User: The target is the DUF7716 domain-containing protein from Paracoccus zhejiangensis.

Target sequence: MIISEVLADPTAYLWKDALFAEPVKPLTAETPCMVHDPNDVEDDELDLPNAVVEAGFDYVIAMQTVQSIVENARLQGRGDSLEDRLRALNFYLENDAFITF

Starting antibody Fv: VH: DVQLQESGPSLVKPSQTLSLTCSVTGDSAYDFEASWIRKFPGNRLEYMGYVKFYKRKSYNPSLKSRISITRDTSKNQYYLDLNSVTTEDTATYYCANFFLTYWGQGTLVTVSA VL: DIVLTQSPATLSVTPGNSVSLSCRASQSVIGNLHWYQQKSHESPRLLIKYATTLDSGIPSRFSGSGSGTDFTLSINSVETEDFGMYFCQQAQETPYTFGGGTKLEIK

Folding the sequences together gives this model.
């Protein structure tokens, strides 16, 4: 799947799962990704689920945080467009803070 | 369903390292991203920091370089180390998830000679 | 750091009356403001998330309002079980910070 599909409706995914994606910065709408159980692992220090390793993806963020990022954008009247959601996600990843529009 | 429980010494001498363990039971798929919070006498709460997946972590600047938060997923445990403690570090220490929706019971640590 | 100022420090109320607790942030937290209750010998309990949303299982006599820098927790018809400490907490940016708390006590 790609980032734009996840950002279109983050609530369609389990809040306890995590987003894994191709290790690029910044993320783009077309960046390959998956949503997967982060606990499907054997070793917590280097842990990536087998499916994530096979795809060549890295951990990005918890889905609960993706849902919060989109809700934060909506509270500012900016959460309806993919462009704003992606900008908000990339800002959070870089700054550990919600974007102010 | 997740339960968090703090454990460790209730009394620590000044200049020593305070070390606490947070044990997580229940749904292990729940957010592995843990936080530590402390409550001082007088009901003041301080967010100490967090550890996220893959060793991502952040510490409150007020604790400078005295703090270390680590995890061991194979044991479902999270650890707080606070170095060079003083009597001002006397507080009830809580572990919680990153979003602070689930809290442990808290453990009182007294720093006294 | 974002400083949260809660007022009043202590609020005395007769059960059945309504109260409002204030939390003011030193800079905008948008709607990333949460309210917790802490009774004696208990852990903090989330009441309200994102300024206005009741957490699951919280009685409807609790409500939250505000955005930006000024926030209010309201308790309609206070019950004896509501006495204790109330804290606001900002989740806009790390380090997350708490207000100094409001003690709700019986008049």
């Amino acid at each position: 799947m790609i980032i734009s599909e996840v950002l279109a409706d983050p609530t369609a995914y389990l809040w306890k799962d995590a987003l894994f994606a191709e290790p690029v910065k910044p993320l783009t709408a077309e960046t390959p990704c998956m949503v997967h159980d982060p606990n499907d692992v054997e070793d917590d220090e280097l842990d990536l689920p087998n499916a994530v390793v096979e795809a060549g993806f890295d951990y990005v963020i918890a889905m609960q945080t993706v849902q919060s990022i989109v809700e934060n954008a909506r509270l500012q009247g900016r959460g309806d467009s993919l462009e704003d959601r992606l900008r908000a996600l990339n800002f959070y990843l870089e700054n550990d803070a919600f974007i102010t529009f | 369903d997740v339960q968090l429980q703090e454990s460790g010494p209730s009394l620590v001498k000044p200049s020593q390292t305070l070390s606490l363990t947070c044990s997580v039971t229940g749904d292990s798929a729940y957010d592995f991203e843990a936080s530590w919070i402390r409550k001082f006498p007088g009901n003041r709460l301080e967010y100490m920091g967090y550890v996220k997946f893959y060793k991502r972590k952040s510490y409150n600047p007020s604790l400078k370089s005295r703090i270390s938060i680590t995890r061991d997923t194979s044991k479902n445990q999270y650890y707080l180390d606070l170095n060079s403690v003083t009597t001002e570090d006397t507080a009830t220490y809580y572990c919680a998830n990153f979003f602070l929706t689930y809290w442990g019971q808290g453990t009182l640590v007294t720093v006294s000679a | 750091d974002i400083v949260l100022t809660q007022s009043p420090a202590t609020l005395s109320v007769t059960p059945g009356n309504s109260v409002s607790l204030s939390c003011r942030a030193s800079q905008s937290v948008i709607g990333n403001l949460h309210w917790y209750q802490q009774k004696s010998h208990e852990s903090p309990r989330l009441l309200i998330k994102y300024a206005t949303t009741l957490d699951s299982g919280i009685p409807s006599r609790f409500s939250g309002s505000g955005s930006g820098t000024d926030f209010t927790l309201s308790i309609n018809s206070v019950e004896t079980e509501d006495f204790g400490m109330y804290f606001c907490q900002q989740a806009q940016e790390t380090p997350y910070t708490f207000g100094g708390g409001t003690k709700l006590e019986i008049k």

Expert: All the structures and binding outcomes discussed here come from computation, and none from measurement.

User: Numbering each chain sequentially, with H: and L: marking the antibody's heavy and light chains, what does H:F98S do?

Expert: H:Phe98, in CDR-H3, only grazes target Tyr92. The substitution is predicted to be damaging, so the starting design remains the parent. The model cannot place the mutant reliably on the target. So faint a contact hardly explains this, but the ring may support the loop's shape.

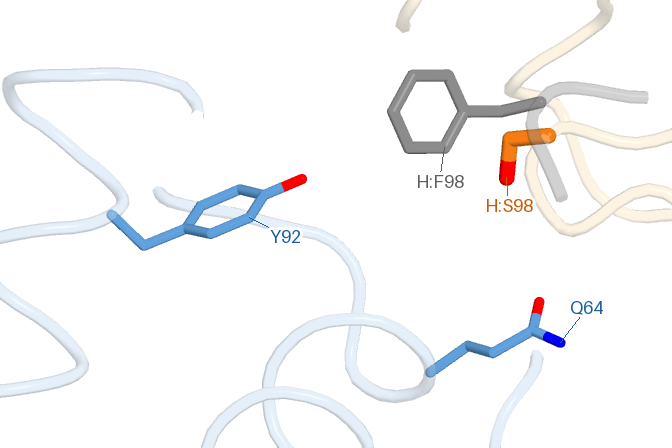
H:F98S is shown near target Gln64 and Tyr92, with the old side chain gray, the new one orange and target residues blue. These views use one predicted model apiece and draw its polar contacts as dashes; a bond that most other predictions lack is treated as absent in the text.

User: What about its neighbor, with H:F99L?

Expert: H:Phe99 rests against Gln64 and Thr65 in a target helix. The mutant comes out behind in the prediction and is dropped. No dependable binding geometry emerges. Leucine is also hydrophobic, so the broad, flat shape of the ring may be what suits this surface.

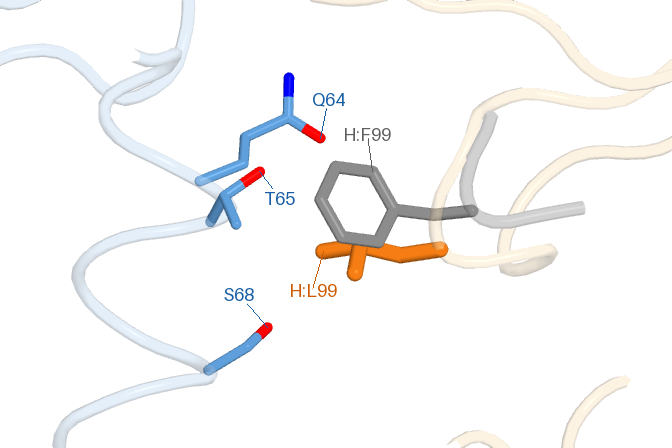
H:F99L is shown with target Gln64, Thr65 and Ser68.

User: How does H:E33Q fare in CDR-H1?

Expert: H:Glu33 forms a hydrogen bond with target Tyr59. By the model, the mutant is less likely to bind, and the parent stays. Its contacts are uncertain. Glutamine has nearly the same shape but no charge, which suggests that the carboxylate matters, perhaps as a better acceptor for the tyrosine hydroxyl.

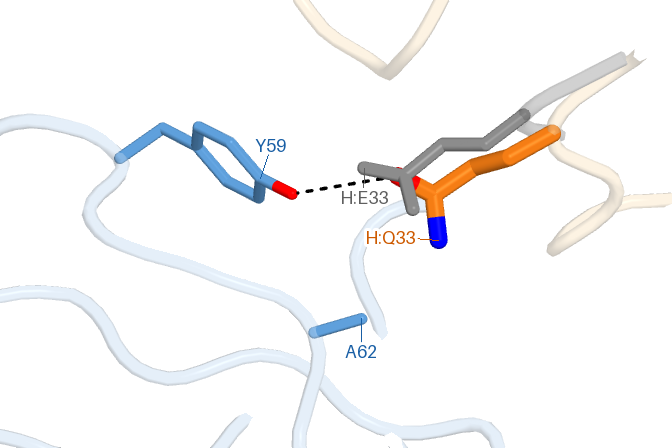
H:E33Q appears beside target Tyr59 and Ala62.

User: And L:A91E in CDR-L3?

Expert: L:Ala91 makes only marginal contact with target Phe98. The substitution is predicted to be tolerated, with no clear gain, and is not carried forward. Glutamate likewise just brushes Phe98, apparently finding no partner for its charge. Elsewhere, the framework residue H:Thr73 loses its hydrogen bond to target Asp44.

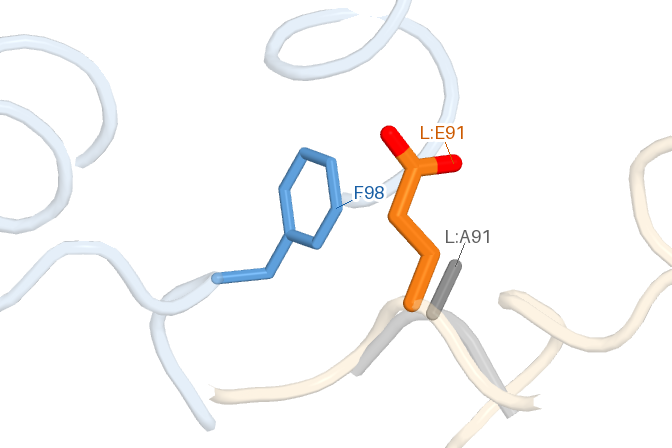
L:A91E is drawn with target Phe98.

User: What happens with H:S28I and H:Y54V together?

Expert: H:Ser28 in CDR-H1 has no consistent target contact. H:Tyr54 in CDR-H2 lies against target Phe20, Asp47, Leu48 and Tyr59, and hydrogen-bonds to the Asp47 backbone. The calculation disfavors the pair, so neither is kept. The mutant's placement is unresolved. Valine probably cannot span the surface that tyrosine covers, and its side chain cannot hydrogen-bond, but the two substitutions' effects cannot be separated.

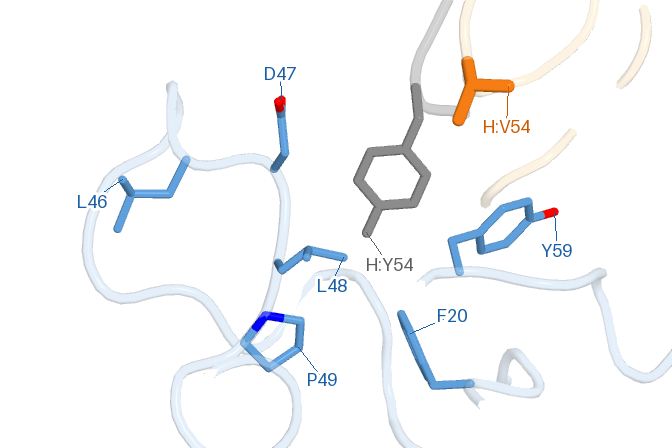
H:Y54V is shown among target Phe20, Asp47, Leu48 and Tyr59.

User: What does L:N32E do in CDR-L1?

Expert: L:Asn32 hydrogen-bonds to Asn72 in a target helix and sits against target Phe98. The modelled interaction gets stronger, and this mutant becomes the parent. Glutamate keeps both contacts, while target Asn72 gains packing from L:Ile30 and a hydrogen bond from L:Gln92. The longer acidic side chain may let both light-chain loops settle more closely around Asn72.

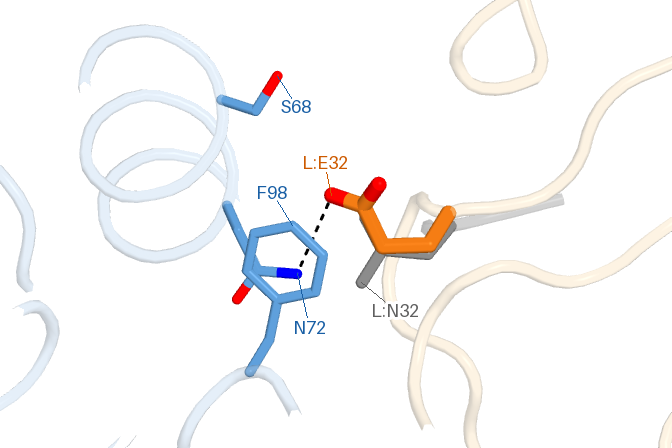
L:N32E is shown with target Ser68, Asn72 and Phe98.

User: At the same position, what about L:E32L?

Expert: L:Glu32 provides the hydrogen bond to target Asn72 and the contact with target Phe98. The mutant comes out far behind in the prediction, so glutamate stays. The model finds no trustworthy arrangement for the complex. Leucine's side chain cannot hydrogen-bond, and hydrophobic contact alone seems insufficient here.

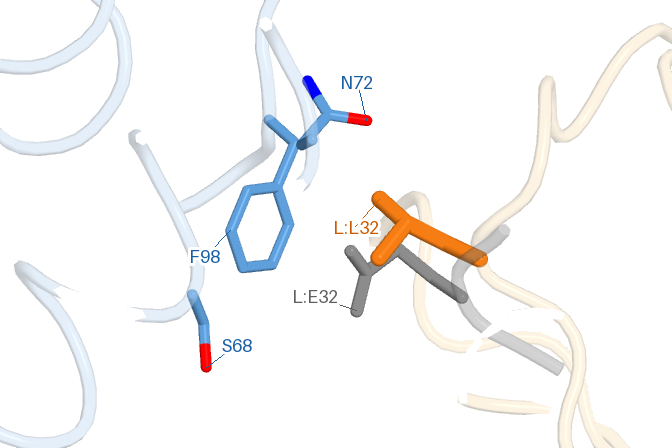
L:E32L appears beside target Ser68, Asn72 and Phe98.

User: And H:F32N on the heavy chain?

Expert: H:Phe32, in CDR-H1, skims Asn39 in a target loop. The substitution is predicted to be advantageous and joins L:N32E in the parent. H:Asn32 hydrogen-bonds to Asn39. H:Ser28 also gains a backbone hydrogen bond to that residue, and H:Ala29 meets target Lys16. A small amide probably suits this polar partner better than a bulky ring does, letting the loop approach.

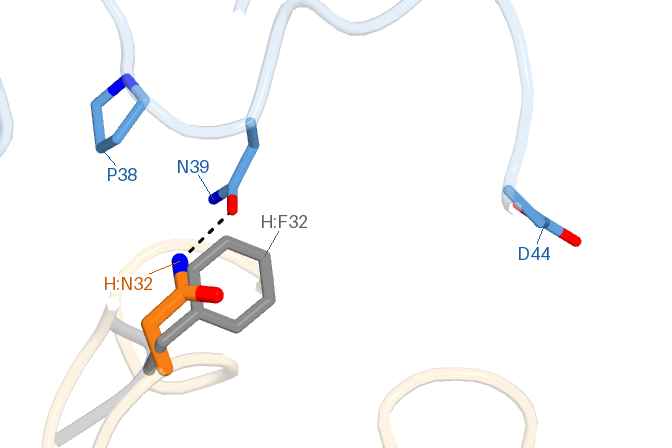
H:F32N is drawn with target Pro38, Asn39 and Asp44.

User: What comes of combining L:G31Y and L:T94R?

Expert: In this parent, L:Gly31 in CDR-L1 lightly contacts target Leu75, and L:Thr94 in CDR-L3 does the same with target Asp96. The modelled interaction gets much weaker, and the pair is discarded. Both new side chains press against those same partners, but arginine forms no salt bridge. Packing is lost between H:Tyr54 and target Asp47, and between L:Ile30 and target Asn72. Added bulk at either site may shift the antibody's overall fit.

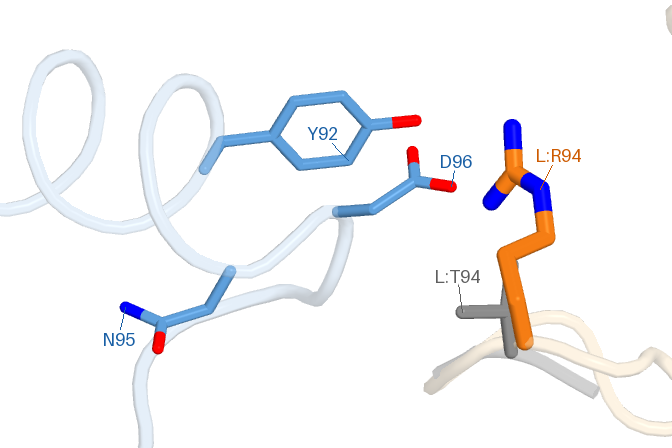
L:T94R is shown near target Tyr92, Asn95 and Asp96.

User: How about H:S28N with L:E32K?

Expert: H:Ser28 bonds through its backbone to target Asn39, while L:Glu32 engages target Asn72 and Phe98. This mutant is strongly disfavored by the calculation, leaving the parent unchanged. Its contacts cannot be assigned with confidence. Lysine reverses the charge and cannot accept a hydrogen bond as glutamate does, which is a plausible cause, although H:S28N may contribute.

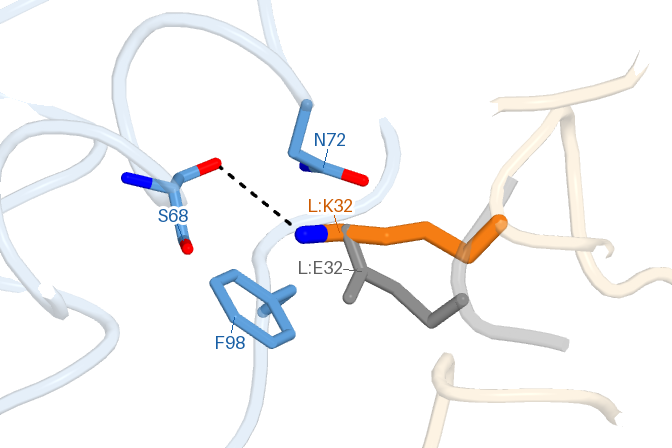
L:E32K is drawn with target Ser68, Asn72 and Phe98.

User: What do H:F53L and H:Y54Q do together in CDR-H2?

Expert: H:Phe53 lies against target Pro38 and Tyr59. H:Tyr54 covers target Phe20, Asp47, Leu48 and Tyr59, bonding to the Asp47 backbone. The mutant comes out far ahead in the prediction and becomes the parent.

H:Leu53 retains the Tyr59 contact. H:Gln54 fits against target Leu48, Asp58 and Tyr59, and hydrogen-bonds to the Tyr59 backbone. In addition, H:Thr73 bonds to target Asp47, and H:Phe99 reaches target Ala62. Replacing the rings with slimmer side chains may seat the loop better along the target strand, though the credit belongs to the pair.

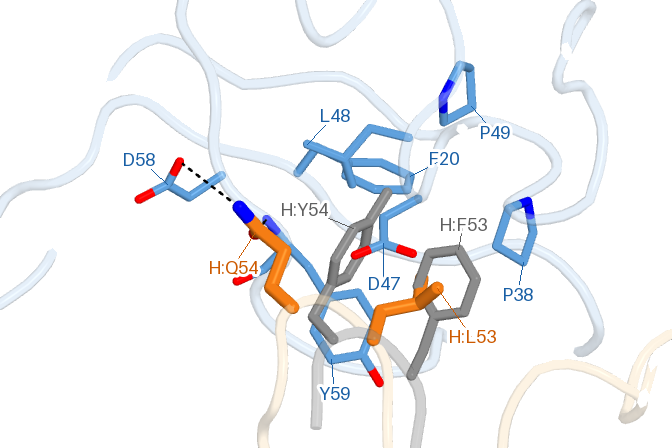
H:F53L and H:Y54Q are shown among target Pro38, Asp47, Leu48, Asp58 and Tyr59.

User: Back in CDR-L1, what about L:I30L?

Expert: L:Ile30 nestles against Asn72, Leu75 and Gln76 on a target helix. By the model, the mutant is much less likely to bind, so isoleucine is retained. Leucine keeps only the Gln76 contact, and L:Gln92 loses its hydrogen bond to Asn72. The two side chains are isomers, so shape is the likely reason: isoleucine branches nearer the backbone and seems to match this helix face.

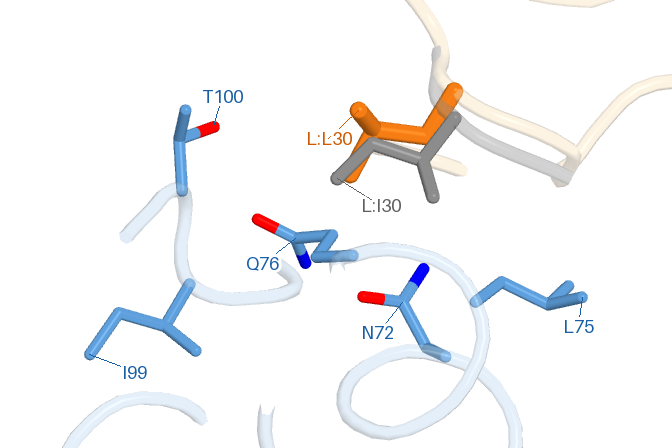
L:I30L appears beside target Asn72, Leu75 and Gln76.

User: And a polar residue there, with L:I30Q?

Expert: The parent's L:Ile30 again spans target Asn72, Leu75 and Gln76. The substitution is predicted to be damaging and is not kept. Glutamine hydrogen-bonds to target Gln76 and the backbone of target Ile99, but the helix packing disappears, as does the bond from L:Gln92 to Asn72. The new polar contacts apparently compensate only partly for isoleucine's fit.

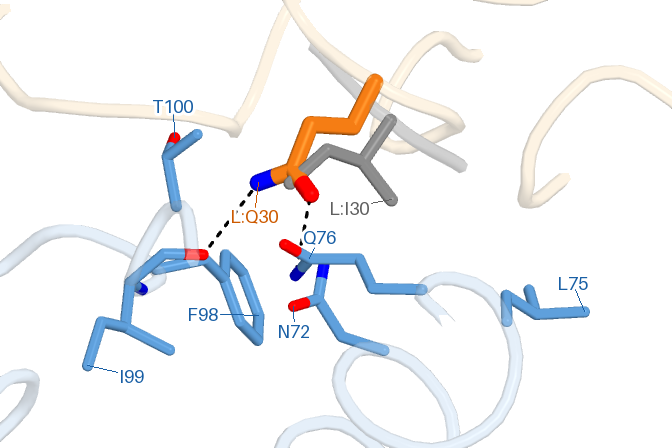
L:I30Q is shown with target Asn72, Leu75, Gln76 and Ile99.

User: What does H:K52D do?

Expert: H:Lys52, in CDR-H2, leans on target Tyr59. The mutant comes out about level in the prediction, and the parent keeps lysine. Aspartate maintains that contact and adds a hydrogen bond to Tyr59. H:Lys55 gains a salt bridge with target Asp58 and contact with Tyr59, and H:Ala29 meets target Trp15. However, H:Glu33 loses its bond to Tyr59, while H:Tyr50 and H:Gln54 lose packing against target Asp96 and Leu48, respectively. The gains and losses seem to cancel.

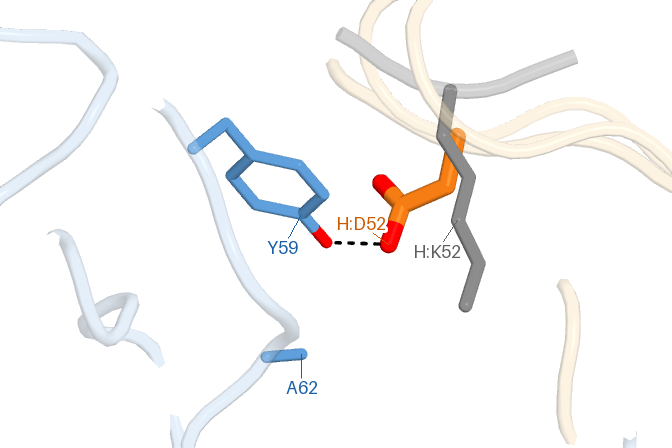
H:K52D is drawn with target Tyr59 and Ala62.

User: How does L:E32D fare?

Expert: L:Glu32 bonds to target Asn72 while lying against target Phe98. The substitution is predicted to be severely damaging, and glutamate stays. The model yields no reliable complex. Aspartate keeps the charge but is one carbon shorter. Since the similarly short asparagine does make these contacts, length alone is not the explanation; a charged group may be acceptable here only with glutamate's reach.

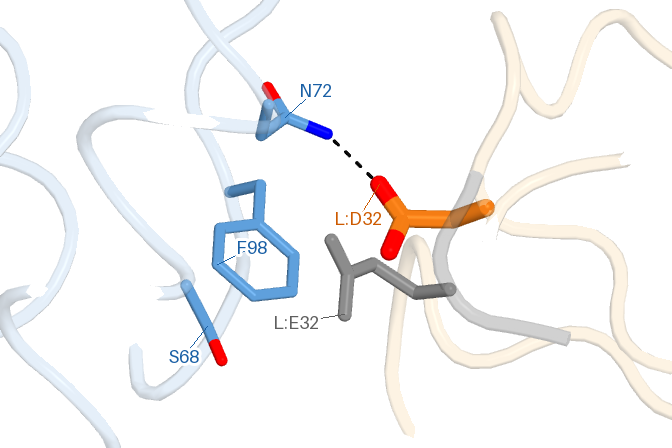
L:E32D is shown near target Ser68, Asn72 and Phe98.

User: What about H:Y30I together with H:L53F?

Expert: H:Tyr30 in CDR-H1 rests on target Trp15, and H:Leu53 on target Tyr59. The calculation heavily disfavors this mutant, so the parent stands. H:Ile30 only brushes target Pro38, Val41 and Asp47, and the restored H:Phe53 finds no lasting contact. H:Arg56 gains a salt bridge to target Asp96, but the contacts of H:Ser28, H:Ala29 and H:Gln54 with target Asn39, Lys16 and Leu48, respectively, are lost. Both loops probably shift, and neither substitution can be blamed alone.

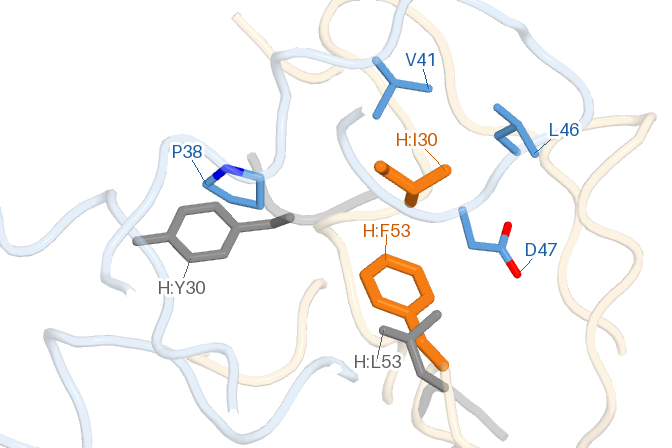
H:Y30I and H:L53F are shown near target Pro38, Val41, Leu46 and Asp47, with the parent superimposed on the mutant's pose.

User: Which design is best overall?

Expert: It is the parent carrying H:F32N, H:F53L, H:Y54Q and L:N32E. It comes out far ahead of the starting design in the prediction, and its interface is modelled with confidence.

Its sequence is: VH: DVQLQESGPSLVKPSQTLSLTCSVTGDSAYDNEASWIRKFPGNRLEYMGYVKLQKRKSYNPSLKSRISITRDTSKNQYYLDLNSVTTEDTATYYCANFFLTYWGQGTLVTVSA VL: DIVLTQSPATLSVTPGNSVSLSCRASQSVIGELHWYQQKSHESPRLLIKYATTLDSGIPSRFSGSGSGTDFTLSINSVETEDFGMYFCQQAQETPYTFGGGTKLEIK

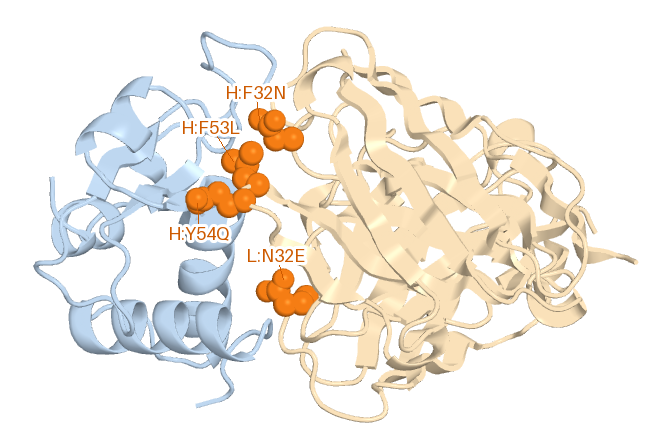
The whole final complex is shown with the target pale blue, the antibody pale orange and the side chains that differ from the start as orange spheres.

User: What does this target want from a binder?

Expert: On the light chain, the predictions favor a precise fit around target Asn72 and Phe98. That means branched, hydrophobic L:Ile30 against the helix, the long carboxylate of L:Glu32, and hydrogen bonds from L:Gln92 to Asn72 and the Phe98 backbone. Nearby, target Asp96 is held by L:Thr94, H:Tyr50 and H:Ser58, although none of these is varied alone.

On the heavy chain, they favor a small amide, H:Asn32, facing target Asn39, and an acid, H:Glu33, facing target Tyr59. Aliphatic H:Leu53 and polar H:Gln54 are preferred as a pair along the Tyr59 strand. The rings of H:Phe98 and H:Phe99 are worth keeping, and possibly that of H:Tyr30 against target Trp15.

The predictions argue against leucine or glutamine in place of L:Ile30, against leucine, aspartate and probably lysine in place of L:Glu32, and against pairing bulky tyrosine and arginine in place of L:Gly31 and L:Thr94. Chemically similar replacements are often disfavored here, and the favored mutants are those that keep or add a hydrogen bond while bringing other antibody residues into contact with the target.